# Fitting a minibinder to an MmcB family protein

A histidine sits in a short loop between two strands of the target, an MmcB family DNA repair protein from Sphingosinicellaceae. The strands offer mostly small or nonpolar side chains, and a helical stretch nearby carries acidic ones.

Target sequence: MQGPQPLPAAPSRPDPQGLTAGITRGVCRLFWLSGFAPVREVTLANGRRADVLGVNPKGTLWIAEVKTSRADLLGDCKWPAYRDFCDAFLWAVPEDLAPLLDAPAFLPEEAGLVVADAHGAALVRPPVARPLAAARRRAVTLALARTAAERAHRLADPGFEGFAAR

Starting 85-residue minibinder: MKEILKELDELLNGFKEALEKGDKAKADEYNAKILKILKAVEGASKEEKKIIKRALYRALIYAQNPDGAYKELNEAAMELLNSIN

Backbone model:
Amino acid sequence: MQGPQPLPAAPSRPDPQGLTAGITRGVCRLFWLSGFAPVREVTLANGRRADVLGVNPKGTLWIAEVKTSRADLLGDCKWPAYRDFCDAFLWAVPEDLAPLLDAPAFLPEEAGLVVADAHGAALVRPPVARPLAAARRRAVTLALARTAAERAHRLADPGFEGFAAR
Amino acid sequence: MKEILKELDELLNGFKEALEKGDKAKADEYNAKILKILKAVEGASKEEKKIIKRALYRALIYAQNPDGAYKELNEAAMELLNSIN
């Protein structure tokens, strides 16, 4: 795909990439309005990349995982590991997948639920907090800070050839 | 309740389109119609409300607005959703 488009076409059915981007944007907006600063695509100590990781002024950490299809949701057997890297975990899905998240396998008594589309997002079930141990909180906060700082630096100095050295 | 779901889906599609186009007059019109229906079904049974659960999610999504323009719709949809759970 060539560079950004000013007015994307309005498809009769969202494509998977456009839907994922819209849901992720909605999650980030929802995190912000909830007092969290969101960062996308943060690599955690177990090598996994959280879709959205947010931190609030008290150091509370939320992870939201975006699922856009039944196959995407049902095929992910590794998502429980994210619970070790956040105080609260949330699902973010289009409204047609939301009923699947009521199943016990997806921990509806603990995991929050965000429903979203390309327009926006709503928190329909708040998460239940499971506080992180101090050492893990420090490590995840550092990963978030380093990821956010690097991206801010790249945006501020996009012509710096030294980015290729690291 | 199935006829109500069909009407809600049509109104929500229009609401979404009006919001995307910035057509506030049309968005306000759709909001009023949707809100009237949600108020009318507040007394329905839990099982009847489950039929419209996905429409409630859509109403919540579209009624999310930082300036609170559609706060009543948001509250009505959340109240119905909570009565199902």

The binder lays its third helix across this site, from the target's acidic E95, D96 and D102 to its loop histidine, H119. Each variant is made from the running best and compared with it. All structures and binding outcomes here are computed predictions, not measurements.

## K2→E + N31→E + I61→K

Binder K2 and N31 have no stable contact with the target, while I61 rests against target V115, A116 and G120. Computationally, this variant binds less well than the running best, so the starting design stays.

K61 forms salt bridges with target E95 and D117, but binder L19 and Y62 lose contact with target H119. The ion pairs may not repay the cost of burying a charge, although the other mutations could contribute.

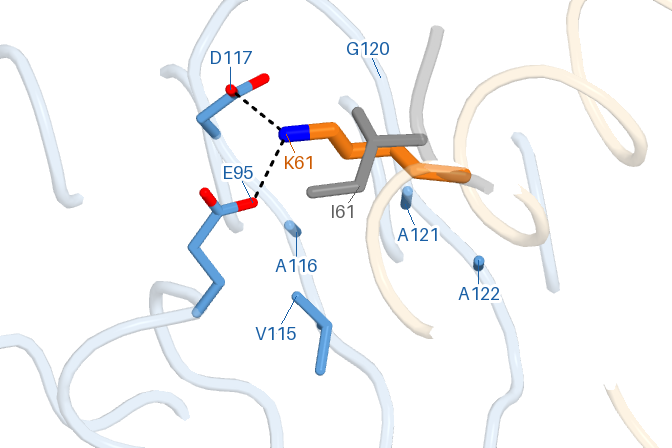
I61→K near target E95, V115 and D117, with the old side chain gray, the new one orange and target residues blue. Throughout, dashed lines are the polar contacts of just the one model drawn; the text goes by what most predictions agree on, which may be fewer bonds.

## L19→I

Binder L19, in helix 1, leans on target H119. With L19→I, the binder ends up binding about as well as before in the prediction, and leucine stays.

Isoleucine only grazes the histidine and binder Y62 loses it, while binder R54 gains a salt bridge to target E95. These changes may cancel.

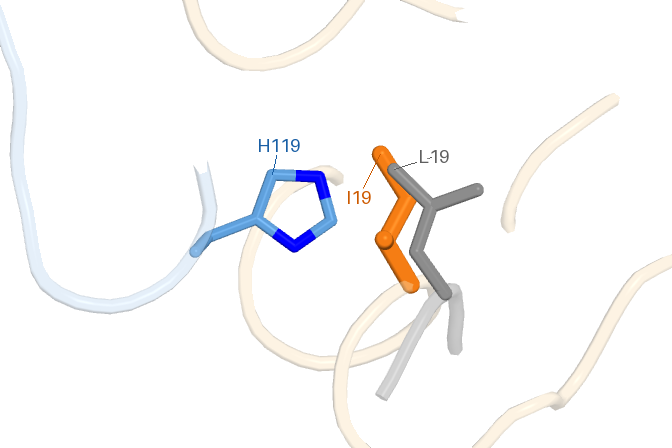
L19→I beside target H119.

## Y57→E

Binder Y57, in helix 3, lies against target E95, A98, V115 and V124. The computed reading of Y57→E is a probable large loss in affinity, and the mutation is dropped.

No reliable binding arrangement emerges. Glutamate probably suits this spot poorly because it removes a broad ring from nonpolar surface and brings negative charge near target E95.

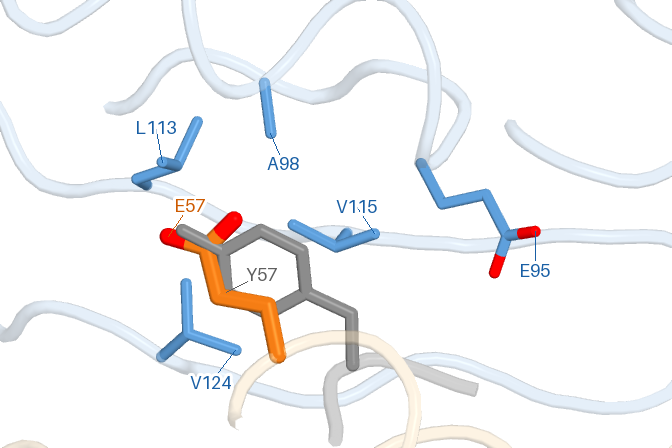
Y57→E among target E95, A98, V115 and V124.

## E20→Q + Y57→A + I61→H

Binder E20 brushes target H119, while Y57 and I61 both meet target V115 and its surroundings. Should these mutations be adopted, the target is predicted to be held far more weakly, so they are set aside.

The binder cannot be placed with confidence. Losing the ring and making position 61 more polar plausibly weaken the same patch, but their effects cannot be separated.

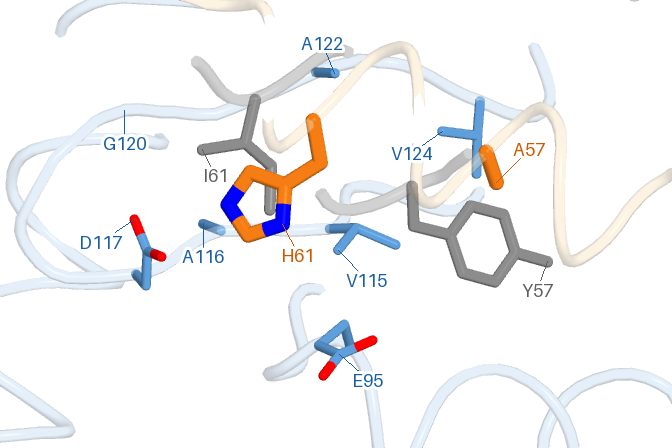
I61→H and Y57→A near target V115, G120 and V124.

## N65→Y

Binder N65, in the loop after helix 3, makes no lasting target contact. Computationally, the binder carrying N65→Y compares favorably with the running best and replaces it.

Y65 hydrogen-bonds to target R29 and rests against R29, L33, H119 and G120. Elsewhere, contacts form with target P99 and D117, while binder L19, R54 and L81 lose theirs. Tyrosine probably helps by reaching surface that the shorter asparagine leaves uncovered.

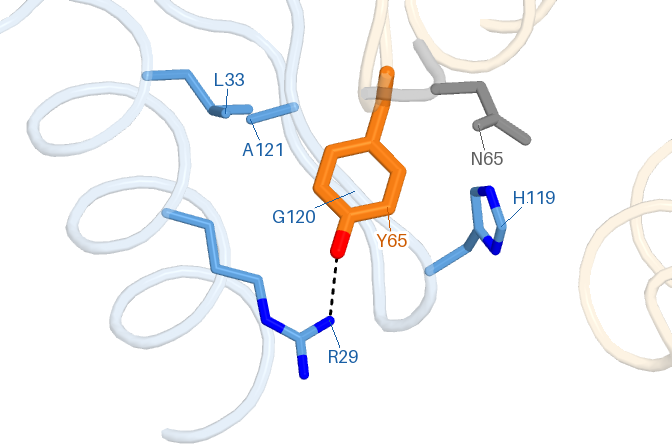
N65→Y with target R29, L33, H119 and G120.

## M78→K

Binder M78, in helix 4, only skims target V124. With M78→K, predicted binding ends up far worse, and methionine stays.

Lysine finds no steady partner, and helix 3 loses packing against target P99 and D117. These changes hardly explain so large a loss; methionine may support the binder's own helix packing.

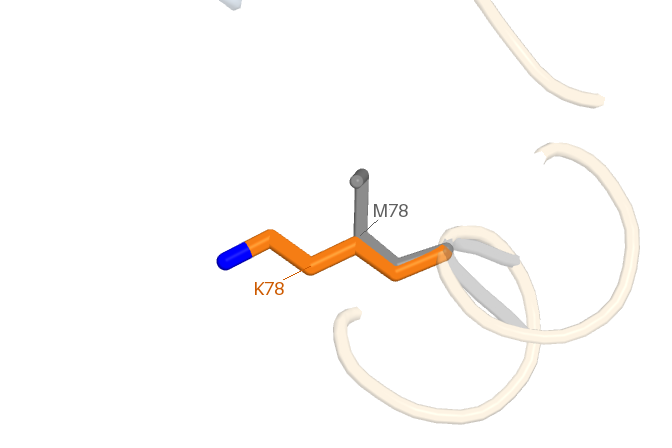
M78→K, with the old binder laid onto the new pose and no target residue near enough to draw.

## P66→S

Binder P66, a loop residue, lightly touches target L33. The prediction for P66→S is a probable large drop in affinity, so proline is retained.

Serine has no stable contact, and the binder shifts, losing packing with target P99 and between its I61 and target A121. A small, flexible replacement may support the loop less well.

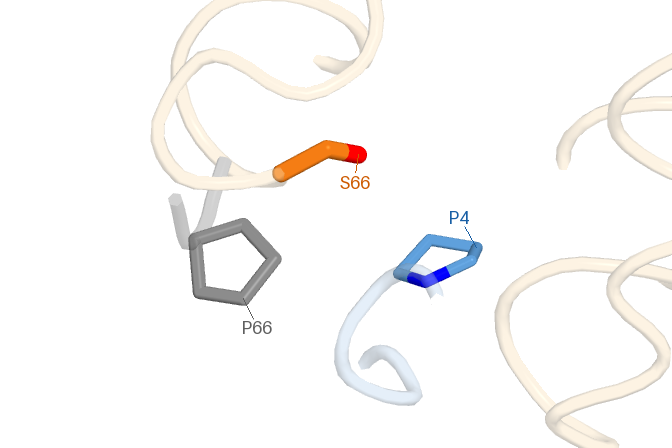
P66→S near target P4, with the old binder overlaid on the new pose.

## I61→Y

Binder I61 now covers target V115, A116, D117, G120 and A121. Should I61→Y be adopted, the target is expected to be held much more weakly, and the running best stands.

The complex has no dependable modelled arrangement. A likely reason is that position 61 lies close to the target's backbone, leaving little room for a ring.

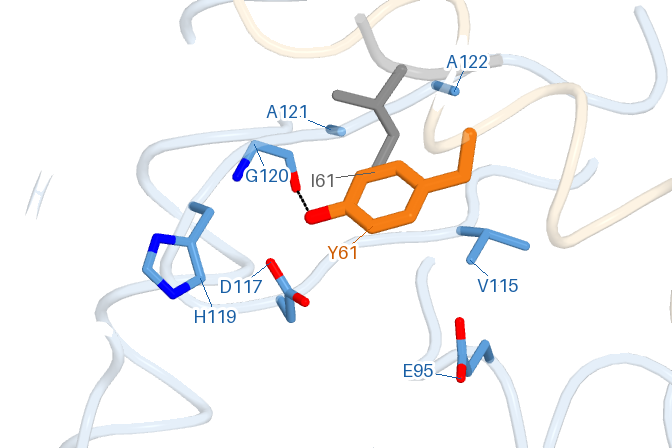
I61→Y facing target V115, D117, G120 and A121.

## K16→R + L60→Y + M78→A

Binder K16 contacts target H119, L60 grazes target A122 and V124, and M78 just reaches that valine. Computationally, this variant compares very unfavorably with the running best and is discarded.

Its placement is too uncertain to show contacts. Crowding at position 60 or a cavity at 78 could be responsible, but neither mutation is tested alone.

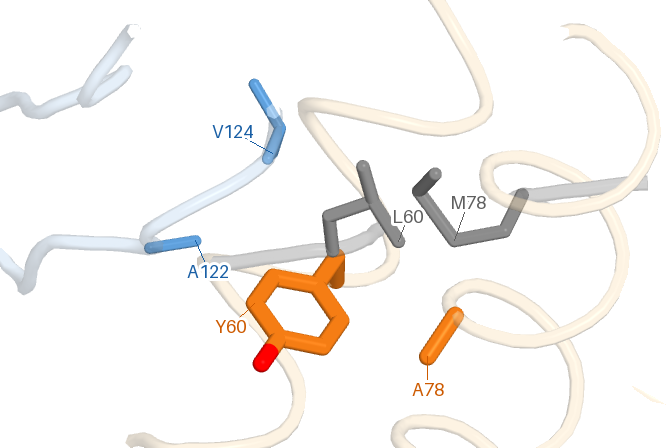
L60→Y and M78→A near target A122 and V124.

## L60→M + Q64→V + Y65→F

Binder L60 skims target A122 and V124. Q64 touches target A122 and hydrogen-bonds to the L123 backbone, while Y65 bonds to target R29. With all three mutated, modelled binding ends up far worse, and none is kept.

M60 sits more fully against target A122 and V124, but V64 only brushes A121, and F65 keeps H119 and G120 while losing R29 and L33. Neither valine nor phenylalanine can supply the lost side-chain hydrogen bonds, which may outweigh the added packing.

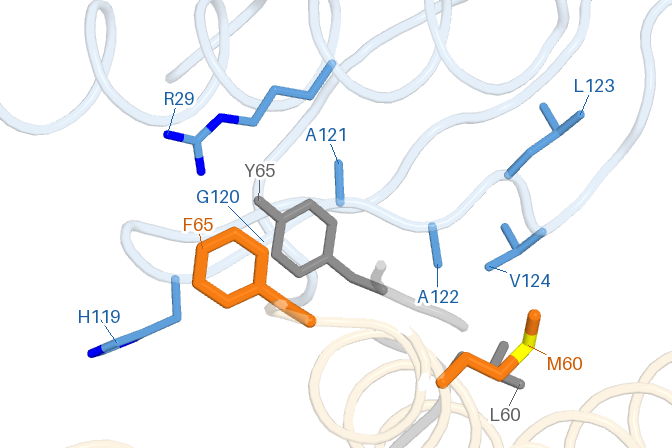
Y65→F and L60→M with target R29, H119, A122 and V124.

## I61→L

Binder I61 spans the target's strands from V115 to A121, on either side of the loop. The computed reading of I61→L is a probable gain in affinity, and this variant becomes the running best.

Leucine touches the same residues. Binder R54 gains a salt bridge to target E95 and contact with D96, and Y57 reaches target L113, although contacts with target P99 and the hydrogen bond from binder Y62 to target D117 disappear. Moving the side chain's branch outward may let helix 3 settle better.

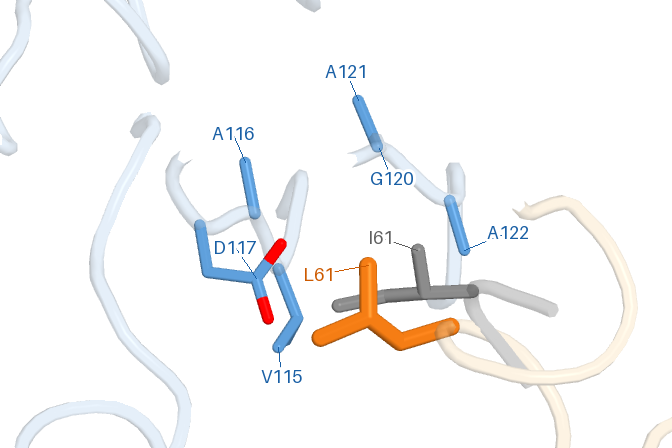
I61→L against target V115, A116, D117, G120 and A121.

## K53→M + R54→Q + L61→M

Binder K53 and R54 form salt bridges with target D102 and E95, respectively, and L61 covers the strands. Should this set be adopted, the predicted hold on the target will be far weaker, so it is left behind.

No trustworthy pose results. Removing two positive charges opposite an acidic surface is a plausible cause, though methionine at 61 may also fit poorly.

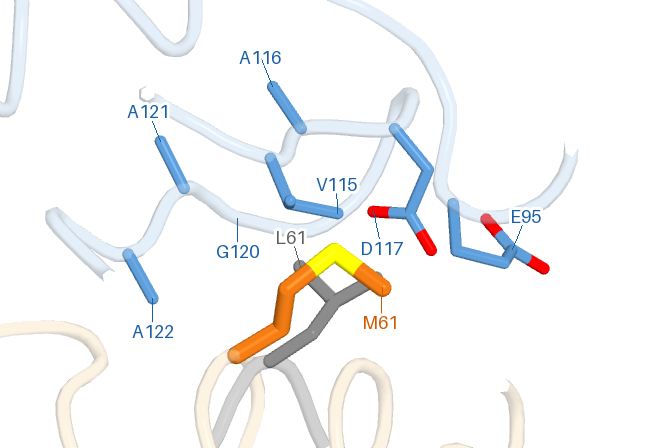
L61→M near target E95, V115, D117 and G120.

## E20→L + E79→K + L81→V

Binder E20 now rests on target H119, E79 has no steady target partner, and L81 grazes target V124. Computationally, the binder carrying these mutations binds better than the running best, and all three are carried forward.

The contacts change little and do not explain the gain. Leucine may suit the histidine ring, and K79 may improve the charge balance near an acidic site, but no single mutation can be credited.

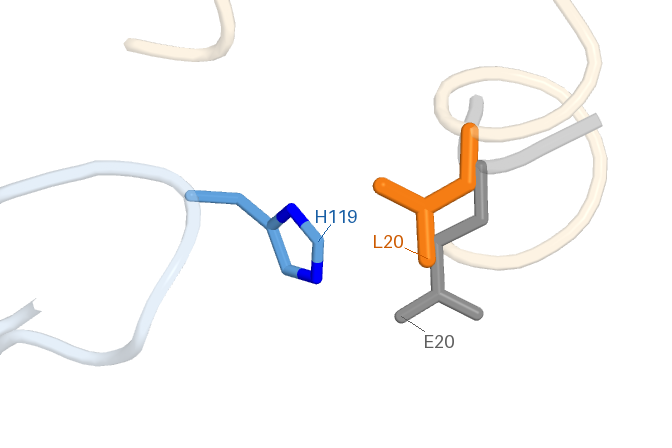
E20→L beside target H119.

## L20→N

Binder L20 lies against target H119. With L20→N, the binder ends up with weaker predicted binding, so leucine remains.

Asparagine scarcely reaches the histidine, and binder Q64 loses contact with target A121. This suggests that leucine's larger nonpolar surface covers the ring better than a short amide does.

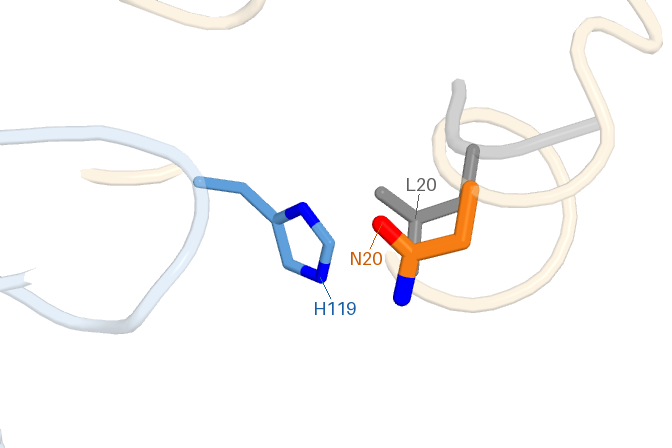
L20→N beside target H119.

## P66→Y

In the running best, binder P66 brushes target H119. The prediction for P66→Y is probably no real difference in affinity, and proline stays.

Y66 lies along target L7 through P11, and binder L20 and K24 also meet this N-terminal segment. If the segment is flexible, the cost of ordering it may offset the new contacts. Proline itself appears replaceable, perhaps because tyrosine offers packing that serine lacks.

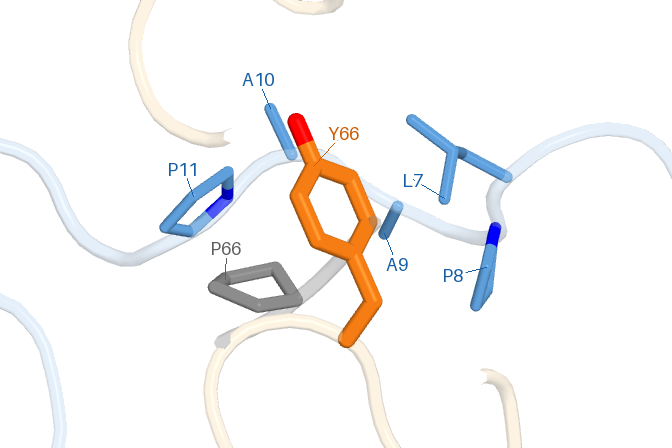
P66→Y along target L7 through P11, with the old binder superimposed on the new pose.

## R58→K + L61→Y + Q64→F

Binder R58 contacts target E95, L61 covers the strands, and Q64 meets target A121 and A122. Should these mutations be adopted, the target is expected to be held far more weakly, so the running best is unchanged.

The binder's position is unresolved. Crowding by Y61 would agree with the earlier single mutation to tyrosine, though the other changes may add to the loss.

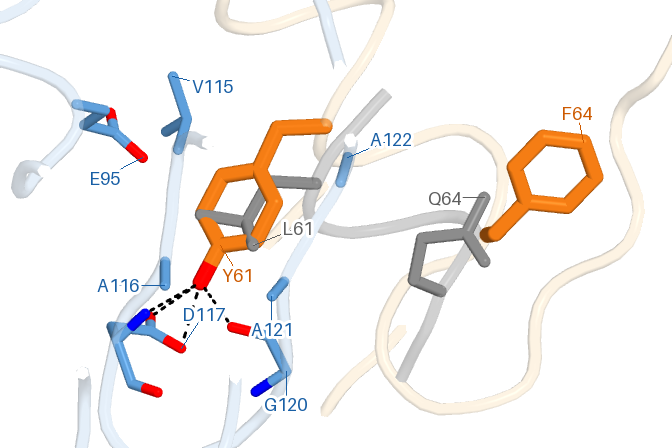
L61→Y and Q64→F near target V115, D117, A121 and A122.

## What the target wants from a binder

The overall best design carries E20→L + I61→L + N65→Y + E79→K + L81→V. It is predicted to bind far better than the start, with a confidently modelled interface.

Final sequence: MKEILKELDELLNGFKEALLKGDKAKADEYNAKILKILKAVEGASKEEKKIIKRALYRALLYAQYPDGAYKELNEAAMKLVNSIN

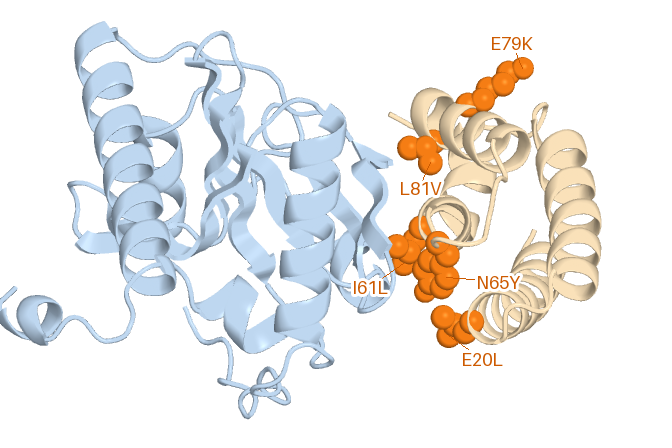
The final complex, with the target pale blue, the binder pale orange and side chains that differ from the start as orange spheres.

The predictions favor an interface carried by helix 3. Binder Y57 spreads its ring over target A98, L113, V115 and V124, while position 61 fits the strands best as leucine among the residues tried. At one end, positive K53 and R54 pair with target D102 and E95, and binder R58 also rests against E95.

At the other end, binder Q64 meets target A121 and A122, while nonpolar L20 and aromatic Y65 flank target H119. In the final complex, Y65 hydrogen-bonds to target D117 rather than R29, so its polar partner can vary.

The predictions disfavor glutamate at binder position 57, tyrosine at 61, asparagine at 20, serine at 66 and lysine at 78. Combined mutations also argue, less directly, against removing the charges at 53 and 54 or the hydrogen-bonding groups at 64 and 65. Overall, they favor a snug nonpolar center with complementary polar groups at its edges.